Designing a minibinder against Vibrio type II secretion system protein I

Target sequence, possibly one domain of the protein: MFATAAISVIRSVSQHINTVSYLEEKMFAAMVVDNQMANVMLDTGALKAKNGTEELAGRTWYWKVTPVATTQPLLKAFDVSVATAKNASPVVTVRSYVAQ

Starting binder sequence: MIKKLIKKAKSIVEDHYAASSAEEKEIYAIIAEAYIRKILLLALRAKGRLSVEETDELAERLASELAEKIRNGEISAEEVEEFLLYFANN

The predicted pose of the binder on its target:
């Protein structure tokens, strides 16, 4: 009796807790950025704009890779940004570089 | 993932030393720093010993220090690889 009722309450509370708070939102968004940035830096292909989603902490995160113009052809800069909804303003954006 | 990034970082440091112009050498140093920073960040996060902010600050500081040694010719590509492998495994 106690265990069954407690499980129902825990699931209801867990669904509300899985709503990402502002600080946790930035933390999880940074993790998604890290994953996608590493993929770009390992990629042997030409740097190009791309986007997608990643499931983390019970929700969908929308990431985008945006090439950034530089004055040096050898230096390829790019931004990885992550938002909580499709086409929303990103909560985190980080820049890095590849030689491709 | 980390081991593949380390291979790329080593190759970029090799390209830094092989480059003939100061401009190209600096570009490879910038890129090497970016790869080194990412490697250190991933390794520190995998260890789970530091806060998110402390991890970012330490990765940035160590990558900057290694990049300066690369610019000054004070560390070889092989030594960078050895450091990063040691760091990733400890």
């Amino acid at each position: 009796m106690f265990a069954t009722a407690a499980i129902s309450v825990i699931r209801s509370v867990s669904q509300h807790i899985n709503t990402v708070s502002y600080l946790e939102e930035k933390m999880f968004a940074a993790m998604v950025v890290d994953n996608q940035m590493a993929n770009v830096m390992l990629d042997t292909g030409a740097l190009k704009a791309k986007n997608g989603t990643e499931e983390l902490a019970g929700r969908t995160w929308y990431w985008k890779v945006t090439p950034v113009a530089t004055t040096q052809p050898l230096l390829k800069a790019f931004d990885v940004s992550v938002a909580t909804a499709k086409n929303a303003s990103p909560v985190v954006t980080v820049r890095s570089y590849v030689a491709q | 993932m980390i081991k593949k990034l380390i291979k790329k970082a080593k190759s970029i440091v090799e390209d830094h030393y092989a480059a003939s112009s100061a401009e190209e050498k600096e570009i490879y140093a910038i890129i090497a720093e970016a790869y080194i920073r990412k490697i250190l960040l991933l390794a520190l996060r995998a260890k789970g010993r530091l806060s998110v902010e402390e991890t970012d600050e330490l990765a940035e500081r160590l990558a900057s220090e290694l990049a300066e040694k690369i610019r000054n010719g004070e560390i070889s590509a092989e030594e960078v690889e050895e450091f990063l492998l040691y760091f990733a495994n400890n």

The site on the target has a helical side, including Met27, Asp34, Met37, Ala38, Met41 and Leu42, and a strand-and-loop side, including Gln72, Leu74, Leu75, Tyr97, Val98 and Ala99. It is largely hydrophobic, with Asp34 supplying a negative charge. The binder's second helix spans both sides, helped by its first and third. Nothing here is measured: structures and binding outcomes are all predictions.

Each round alters the parent sequence, the best binder so far, which carries on unchanged unless the substitutions are kept. Below, target residues are labelled as such; all others are the binder's.

Round 1. Q: Which way does binding move with leucine 5 to tryptophan and isoleucine 31 to valine? A: Steeply downward, by prediction. The variant has no reliable docked position. In the parent, Leu5 in the first helix meets target Met41 and Leu42, while Ile31 in the second meets target Leu75, Val98 and Ala99. Tryptophan may be too bulky, but the pair cannot be separated.

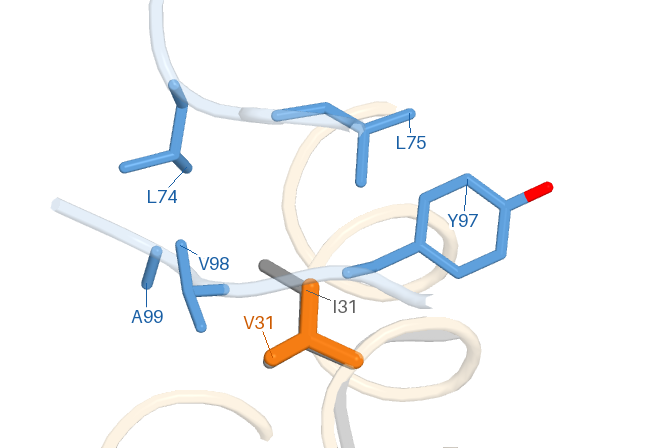
Isoleucine 31 to valine near target Leu75, Val98 and Ala99, with the old side chain gray, the new orange and the target blue. Only one of the repeated predictions is pictured each time, with dashes for its possible hydrogen bonds; a bond that most other predictions lack is treated as absent in the text.

Round 2. Q: Are leucine 5 to histidine, glutamate 23 to tyrosine and isoleucine 31 to valine a gain, a loss or neutral? A: A large predicted loss. The binder's placement becomes uncertain. Histidine brings polarity to a greasy contact, and tyrosine replaces the second-helix carboxylate that hydrogen-bonds to target Gln72; either could contribute.

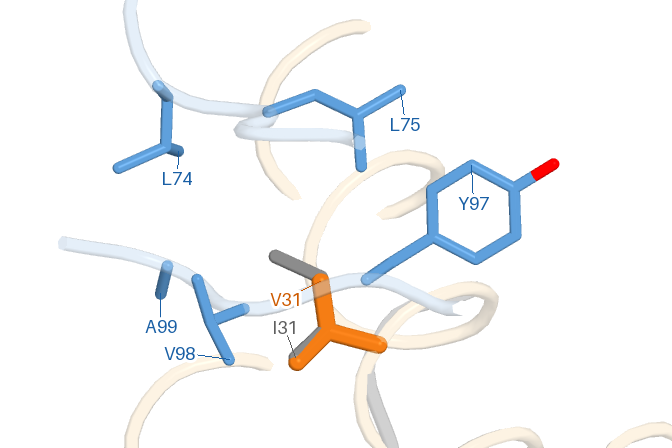
Isoleucine 31 to valine beside target Leu74, Leu75 and Val98.

Round 3. Q: Are methionine 1 to leucine and tyrosine 35 to valine expected to enhance or reduce affinity? A: Expected to reduce it greatly. No dependable complex emerges. The terminal Met1 rests on target Ala38. Tyr35, in the second helix, lies against target Met41 and Val98 and hydrogen-bonds to the backbone of that methionine. Valine has neither its reach nor its hydroxyl.

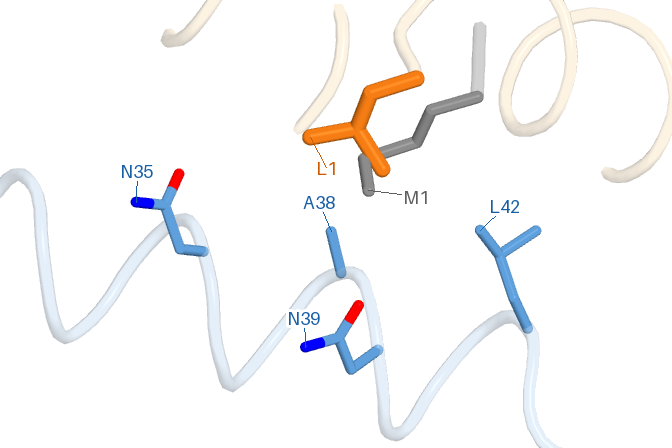
Methionine 1 to leucine near target Ala38 and Leu42.

Round 4. Q: What consequence do glutamate 23 to histidine and isoleucine 31 to leucine have? A: Predicted binding becomes much weaker. The docking is unresolved. Histidine may not reproduce the bond to target Gln72, and leucine, although as large as isoleucine, branches differently and may fit the target strand poorly.

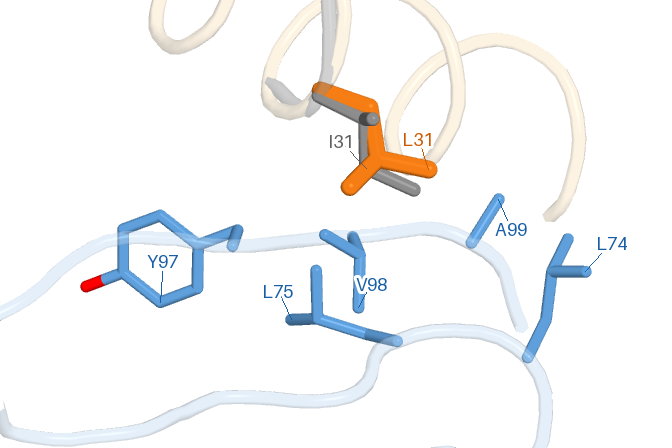
Isoleucine 31 to leucine near target Leu75, Val98 and Ala99.

Round 5. Q: How would you describe the impact of tyrosine 35 to glutamine and leucine 41 to methionine? A: Most likely very negative for binding. The model finds no convincing arrangement. Glutamine can hydrogen-bond but lacks the ring that covers target Met41 and Val98. Leu41, in the second helix, only grazes target Asp34, so it has less contact to lose.

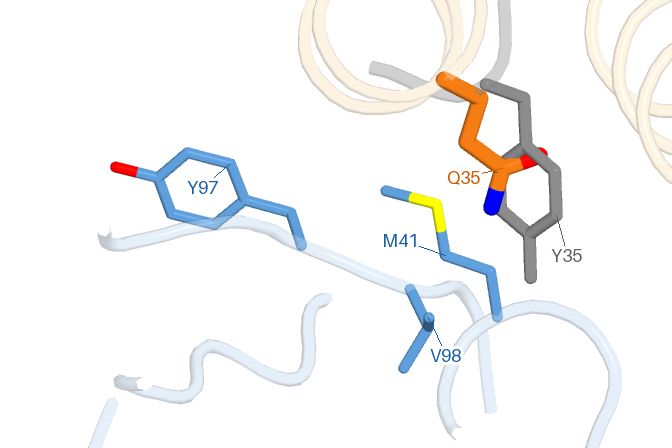
Tyrosine 35 to glutamine beside target Met41, Tyr97 and Val98.

Round 6. Q: Do lysine 4 to isoleucine and valine 52 to alanine damage binding or help it? A: Predicted binding suffers badly. Ile4 in the first helix settles against target Leu42, which lysine only brushes, but Ala52 in the third loses valine's contact with target Met27. The new hydrophobic contact apparently cannot offset the shortened side chain or the lost charge.

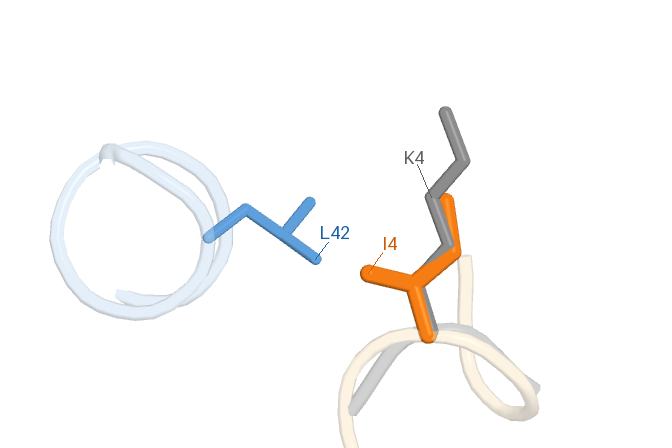
Lysine 4 to isoleucine beside target Leu42.

Round 7. Q: In which direction do alanine 34 to glutamine and leucine 42 to isoleucine shift binding? A: Far downward in the prediction. The binder has no settled placement. Both positions are in the second helix: Ala34 sits against target Tyr97, perhaps leaving no room for glutamine, and Leu42 skims target Ala38.

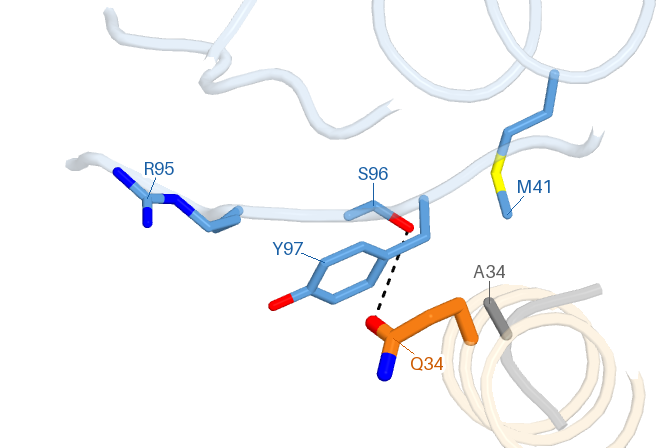
Alanine 34 to glutamine near target Ser96 and Tyr97.

Round 8. Q: Gain, loss or neutral for leucine 5 to glutamine with isoleucine 27 to valine? A: A large loss in modelled binding. No trustworthy docking results. Glutamine puts a polar amide where leucine meets target Met41 and Leu42, a plausible cost. Valine trims a second-helix contact with target Gln72, Leu74 and Leu75, with unknown effect of its own.

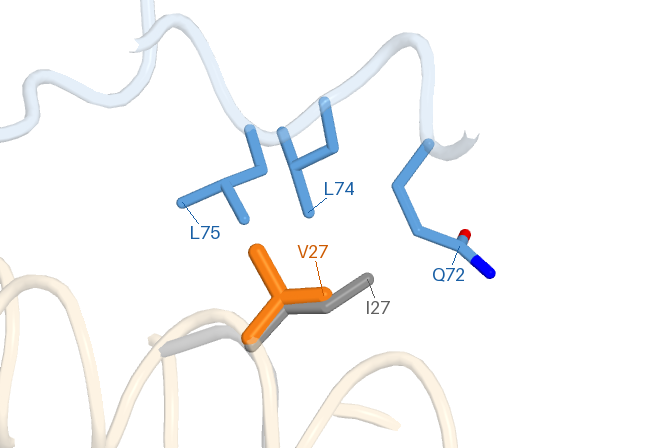
Isoleucine 27 to valine beside target Gln72, Leu74 and Leu75.

Round 9. Q: Should lysine 8 to methionine, leucine 41 to glycine and arginine 45 to lysine enhance or reduce affinity? A: They are expected to reduce it sharply. The complex is poorly defined. In the parent, Lys8 in the first helix touches target Leu42, and Arg45 in the second forms a salt bridge with target Asp34. Lysine keeps the charge with less reach, and glycine may loosen the helix.

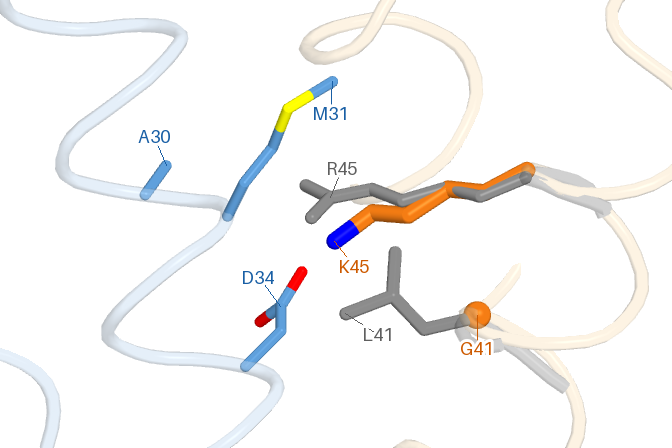
Arginine 45 to lysine and leucine 41 to glycine near target Ala30, Met31 and Asp34.

Round 10. Q: What happens to binding with glutamate 24 to aspartate, isoleucine 27 to valine and isoleucine 31 to valine? A: Predicted binding becomes stronger, and all three are kept. Asp24 reaches target Leu74, whereas glutamate has no lasting contact. Val27 retains isoleucine's partners. Val31 trades target Leu75 for Tyr97 while holding Val98 and Ala99, and Tyr28 also gains target Ala99. Shorter side chains may let the second helix sit closer. Both valines appear in earlier losses, so their company evidently matters.

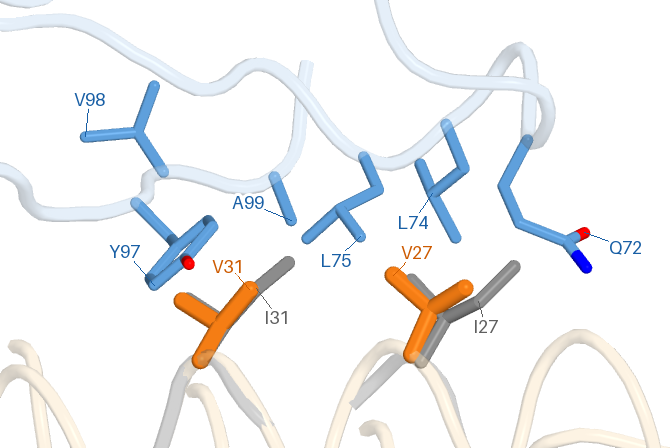
Isoleucines 27 and 31 to valine against target Leu74, Leu75, Tyr97 and Val98.

Round 11. Q: What is the impact of lysine 4 to arginine and leucine 41 to valine? A: Positive for binding, most likely, and both join the parent sequence. Arg4 lies along target Leu42, adding contact while retaining lysine's charge. Val41, like leucine, only skims target Asp34. The visible change is at position 4, though neither substitution is tested alone.

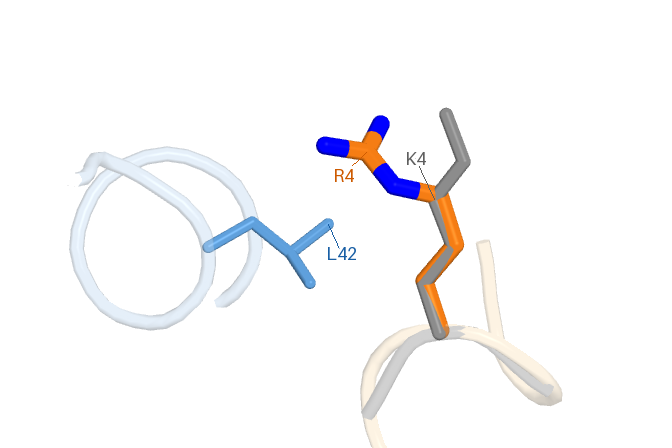
Lysine 4 to arginine beside target Leu42.

Round 12. Q: Do arginine 4 to asparagine, glutamate 23 to asparagine and tyrosine 28 to isoleucine harm binding or help it? A: Computed binding suffers heavily. The docking becomes unreliable. All three shorten a side chain: Arg4 at target Leu42, Glu23, now only just reaching target Gln72, and Tyr28 at target Leu74 and Ala99. Too little contact may remain.

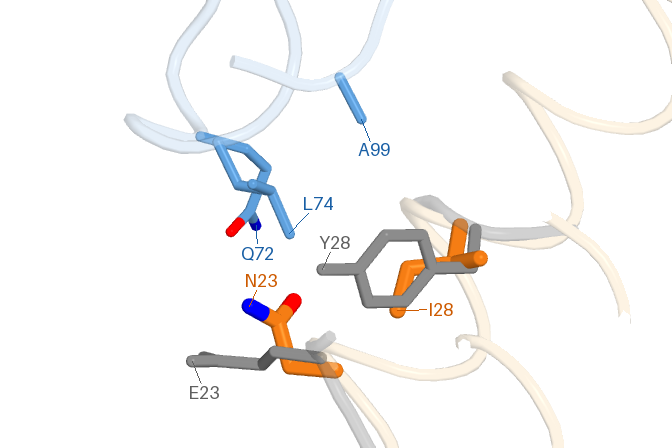
Tyrosine 28 to isoleucine and glutamate 23 to asparagine near target Gln72, Leu74 and Ala99.

Round 13. Q: Which way does binding go with valine 27 to isoleucine and alanine 59 to serine? A: Downward, by prediction. Ile27 meets the same target residues as valine, Gln72, Leu74 and Leu75, and position 59 in the third helix has no stable target contact either way. The contacts do not explain the decline.

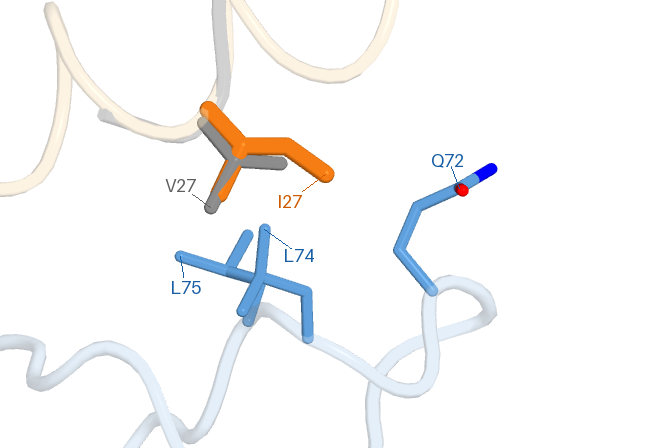
Valine 27 to isoleucine beside target Gln72, Leu74 and Leu75.

Round 14. Q: Do glutamate 23 to glutamine, tyrosine 28 to leucine and isoleucine 30 to tryptophan count as gain, loss or neutral? A: A large predicted loss. Gln23 hydrogen-bonds to target Gln72, but Leu28 keeps only target Leu74, losing Ala99. Trp30 scarcely reaches target Tyr97, whereas isoleucine nestles against both it and target Leu75. Val31 also loses target Tyr97, and Val52 loses target Met27, suggesting that the whole binder shifts.

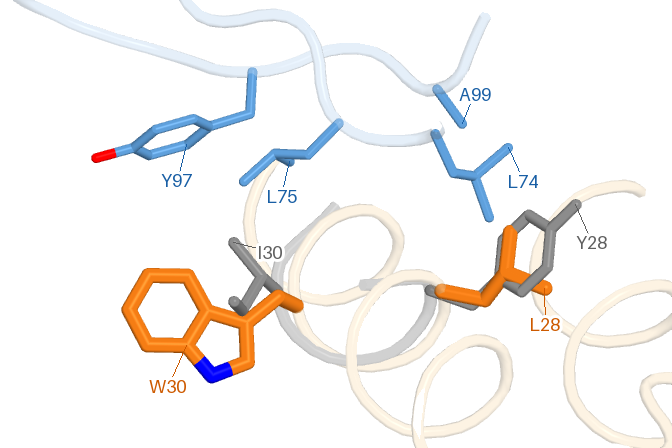
Tyrosine 28 to leucine and isoleucine 30 to tryptophan near target Leu74, Leu75, Tyr97 and Ala99.

Round 15. Q: Are lysine 38 to arginine and alanine 88 to valine expected to enhance or reduce affinity? A: Expected to enhance it, and both are carried forward. Arg38, in the second helix, preserves lysine's salt bridge with target Asp34 and its contacts with target Met37 and Met41. Its broader charged group may pair better, but the unchanged partners leave that unproven. Position 88, in the fourth helix, makes no lasting target contact and could act through the fold.

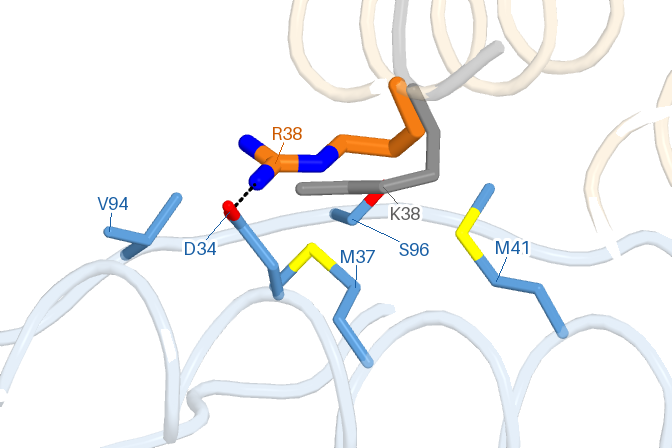
Lysine 38 to arginine beside target Asp34, Met37 and Met41.

Round 16. Q: What follows from leucine 5 to glutamine, glutamate 23 to arginine and tyrosine 35 to tryptophan? A: Predicted binding becomes far weaker. No credible complex forms. Glutamine removes a hydrophobic partner for target Leu42, arginine reverses the charge beside target Gln72, and tryptophan lacks the hydroxyl for bonding to the target Met41 backbone.

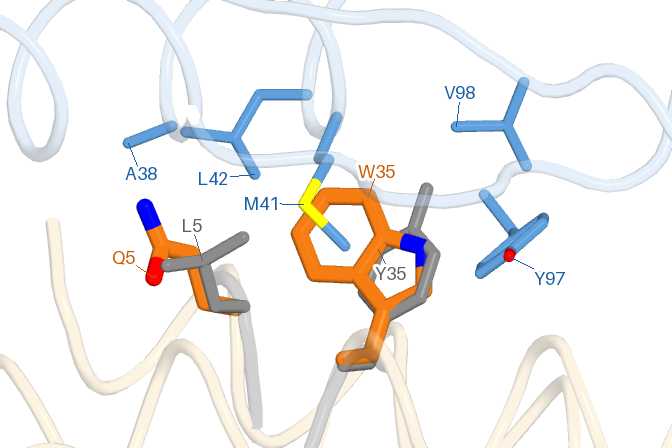
Tyrosine 35 to tryptophan and leucine 5 to glutamine near target Met41, Leu42 and Val98.

Round 17. Q: How would you describe the effect of tyrosine 28 to tryptophan and alanine 34 to lysine? A: Most likely very negative for binding. Trp28 still meets target Leu74 and Ala99, and Lys34 still meets target Tyr97. However, Asp24 loses target Leu74, and Ile30 loses target Leu75 and Tyr97. The added bulk may prop the helix away from the surface.

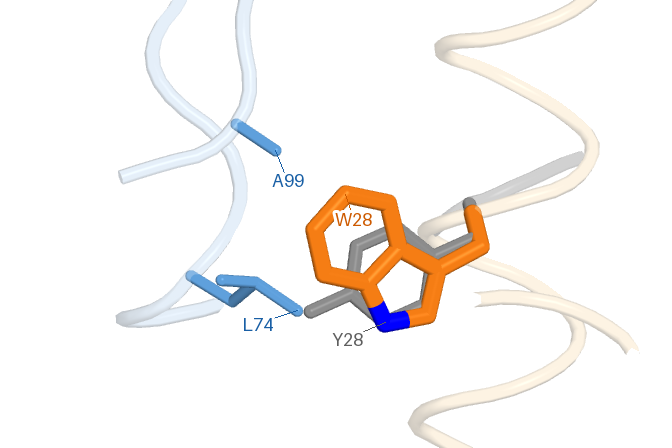
Tyrosine 28 to tryptophan beside target Leu74 and Ala99.

Round 18. Q: Do methionine 1 to tryptophan, lysine 8 to tyrosine and valine 31 to arginine damage binding or help it? A: Modelled binding suffers severely. The binder cannot be placed with confidence. Arginine brings length and charge to valine's hydrophobic seat on target Tyr97, Val98 and Ala99. The new rings could also crowd target Ala38, which Met1 touches, or target Met41 and Leu42, which Lys8 grazes.

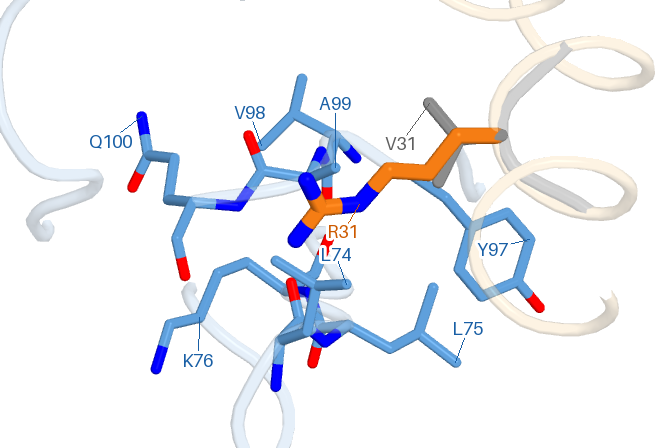
Valine 31 to arginine near target Tyr97, Val98 and Ala99.

Round 19. Q: In which direction do tyrosine 35 to leucine and arginine 45 to tryptophan move binding? A: Steeply downward, by prediction. Leu35 still touches target Met41 but loses the backbone hydrogen bond and target Val98. Trp45 gains target Met27 and Met31, but swaps the salt bridge with target Asp34 for a hydrogen bond. Lys8 gains target Met41, while Leu42 loses target Asp34. The added contacts seem a poor exchange for the polar anchors.

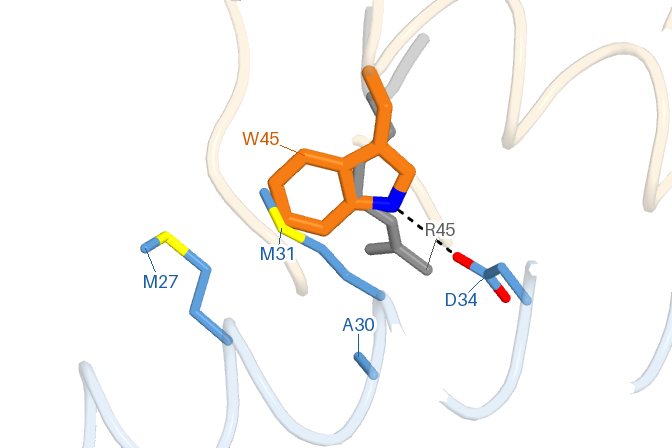
Arginine 45 to tryptophan near target Met27, Met31 and Asp34.

The best design overall comes from round 15 and carries Arg4, Asp24, Val27, Val31, Arg38, Val41 and Val88. Its interface is confidently modelled, and it is predicted to bind far better than the start.

Final binder sequence: MIKRLIKKAKSIVEDHYAASSAEDKEVYAIVAEAYIRRILVLALRAKGRLSVEETDELAERLASELAEKIRNGEISAEEVEEFLLYFVNN

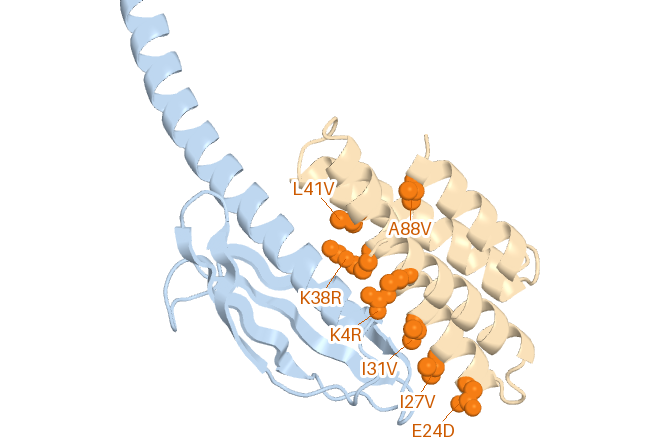
The whole final complex, with the target pale blue, the binder pale orange and side chains differing from the start as orange spheres.

What does this target want? Because substitutions always come in groups, preferences at single positions are inferences. The predictions favor a second helix with compact hydrophobic side chains against the target's strands and loop: Val27, Ile30, Val31 and Ala34. Tyr28 covers target Leu74 and Ala99, with short Asp24 beside it and Glu23 bonding to target Gln72. Tyr35 bridges the two sides of the site with its ring and hydroxyl, and every variant replacing it fares much worse.

On the helical side, the predictions favor Arg38 and Arg45 paired with target Asp34, Arg4 and Leu5 against target Leu42, and Val52 reaching target Met27 and Ala30. They disfavor added bulk at binder positions 28, 30 and 34, charge at 31, polar or oversized residues at 5, and giving up the salt bridge at 45. A new contact tends not to pay when established ones are lost with it.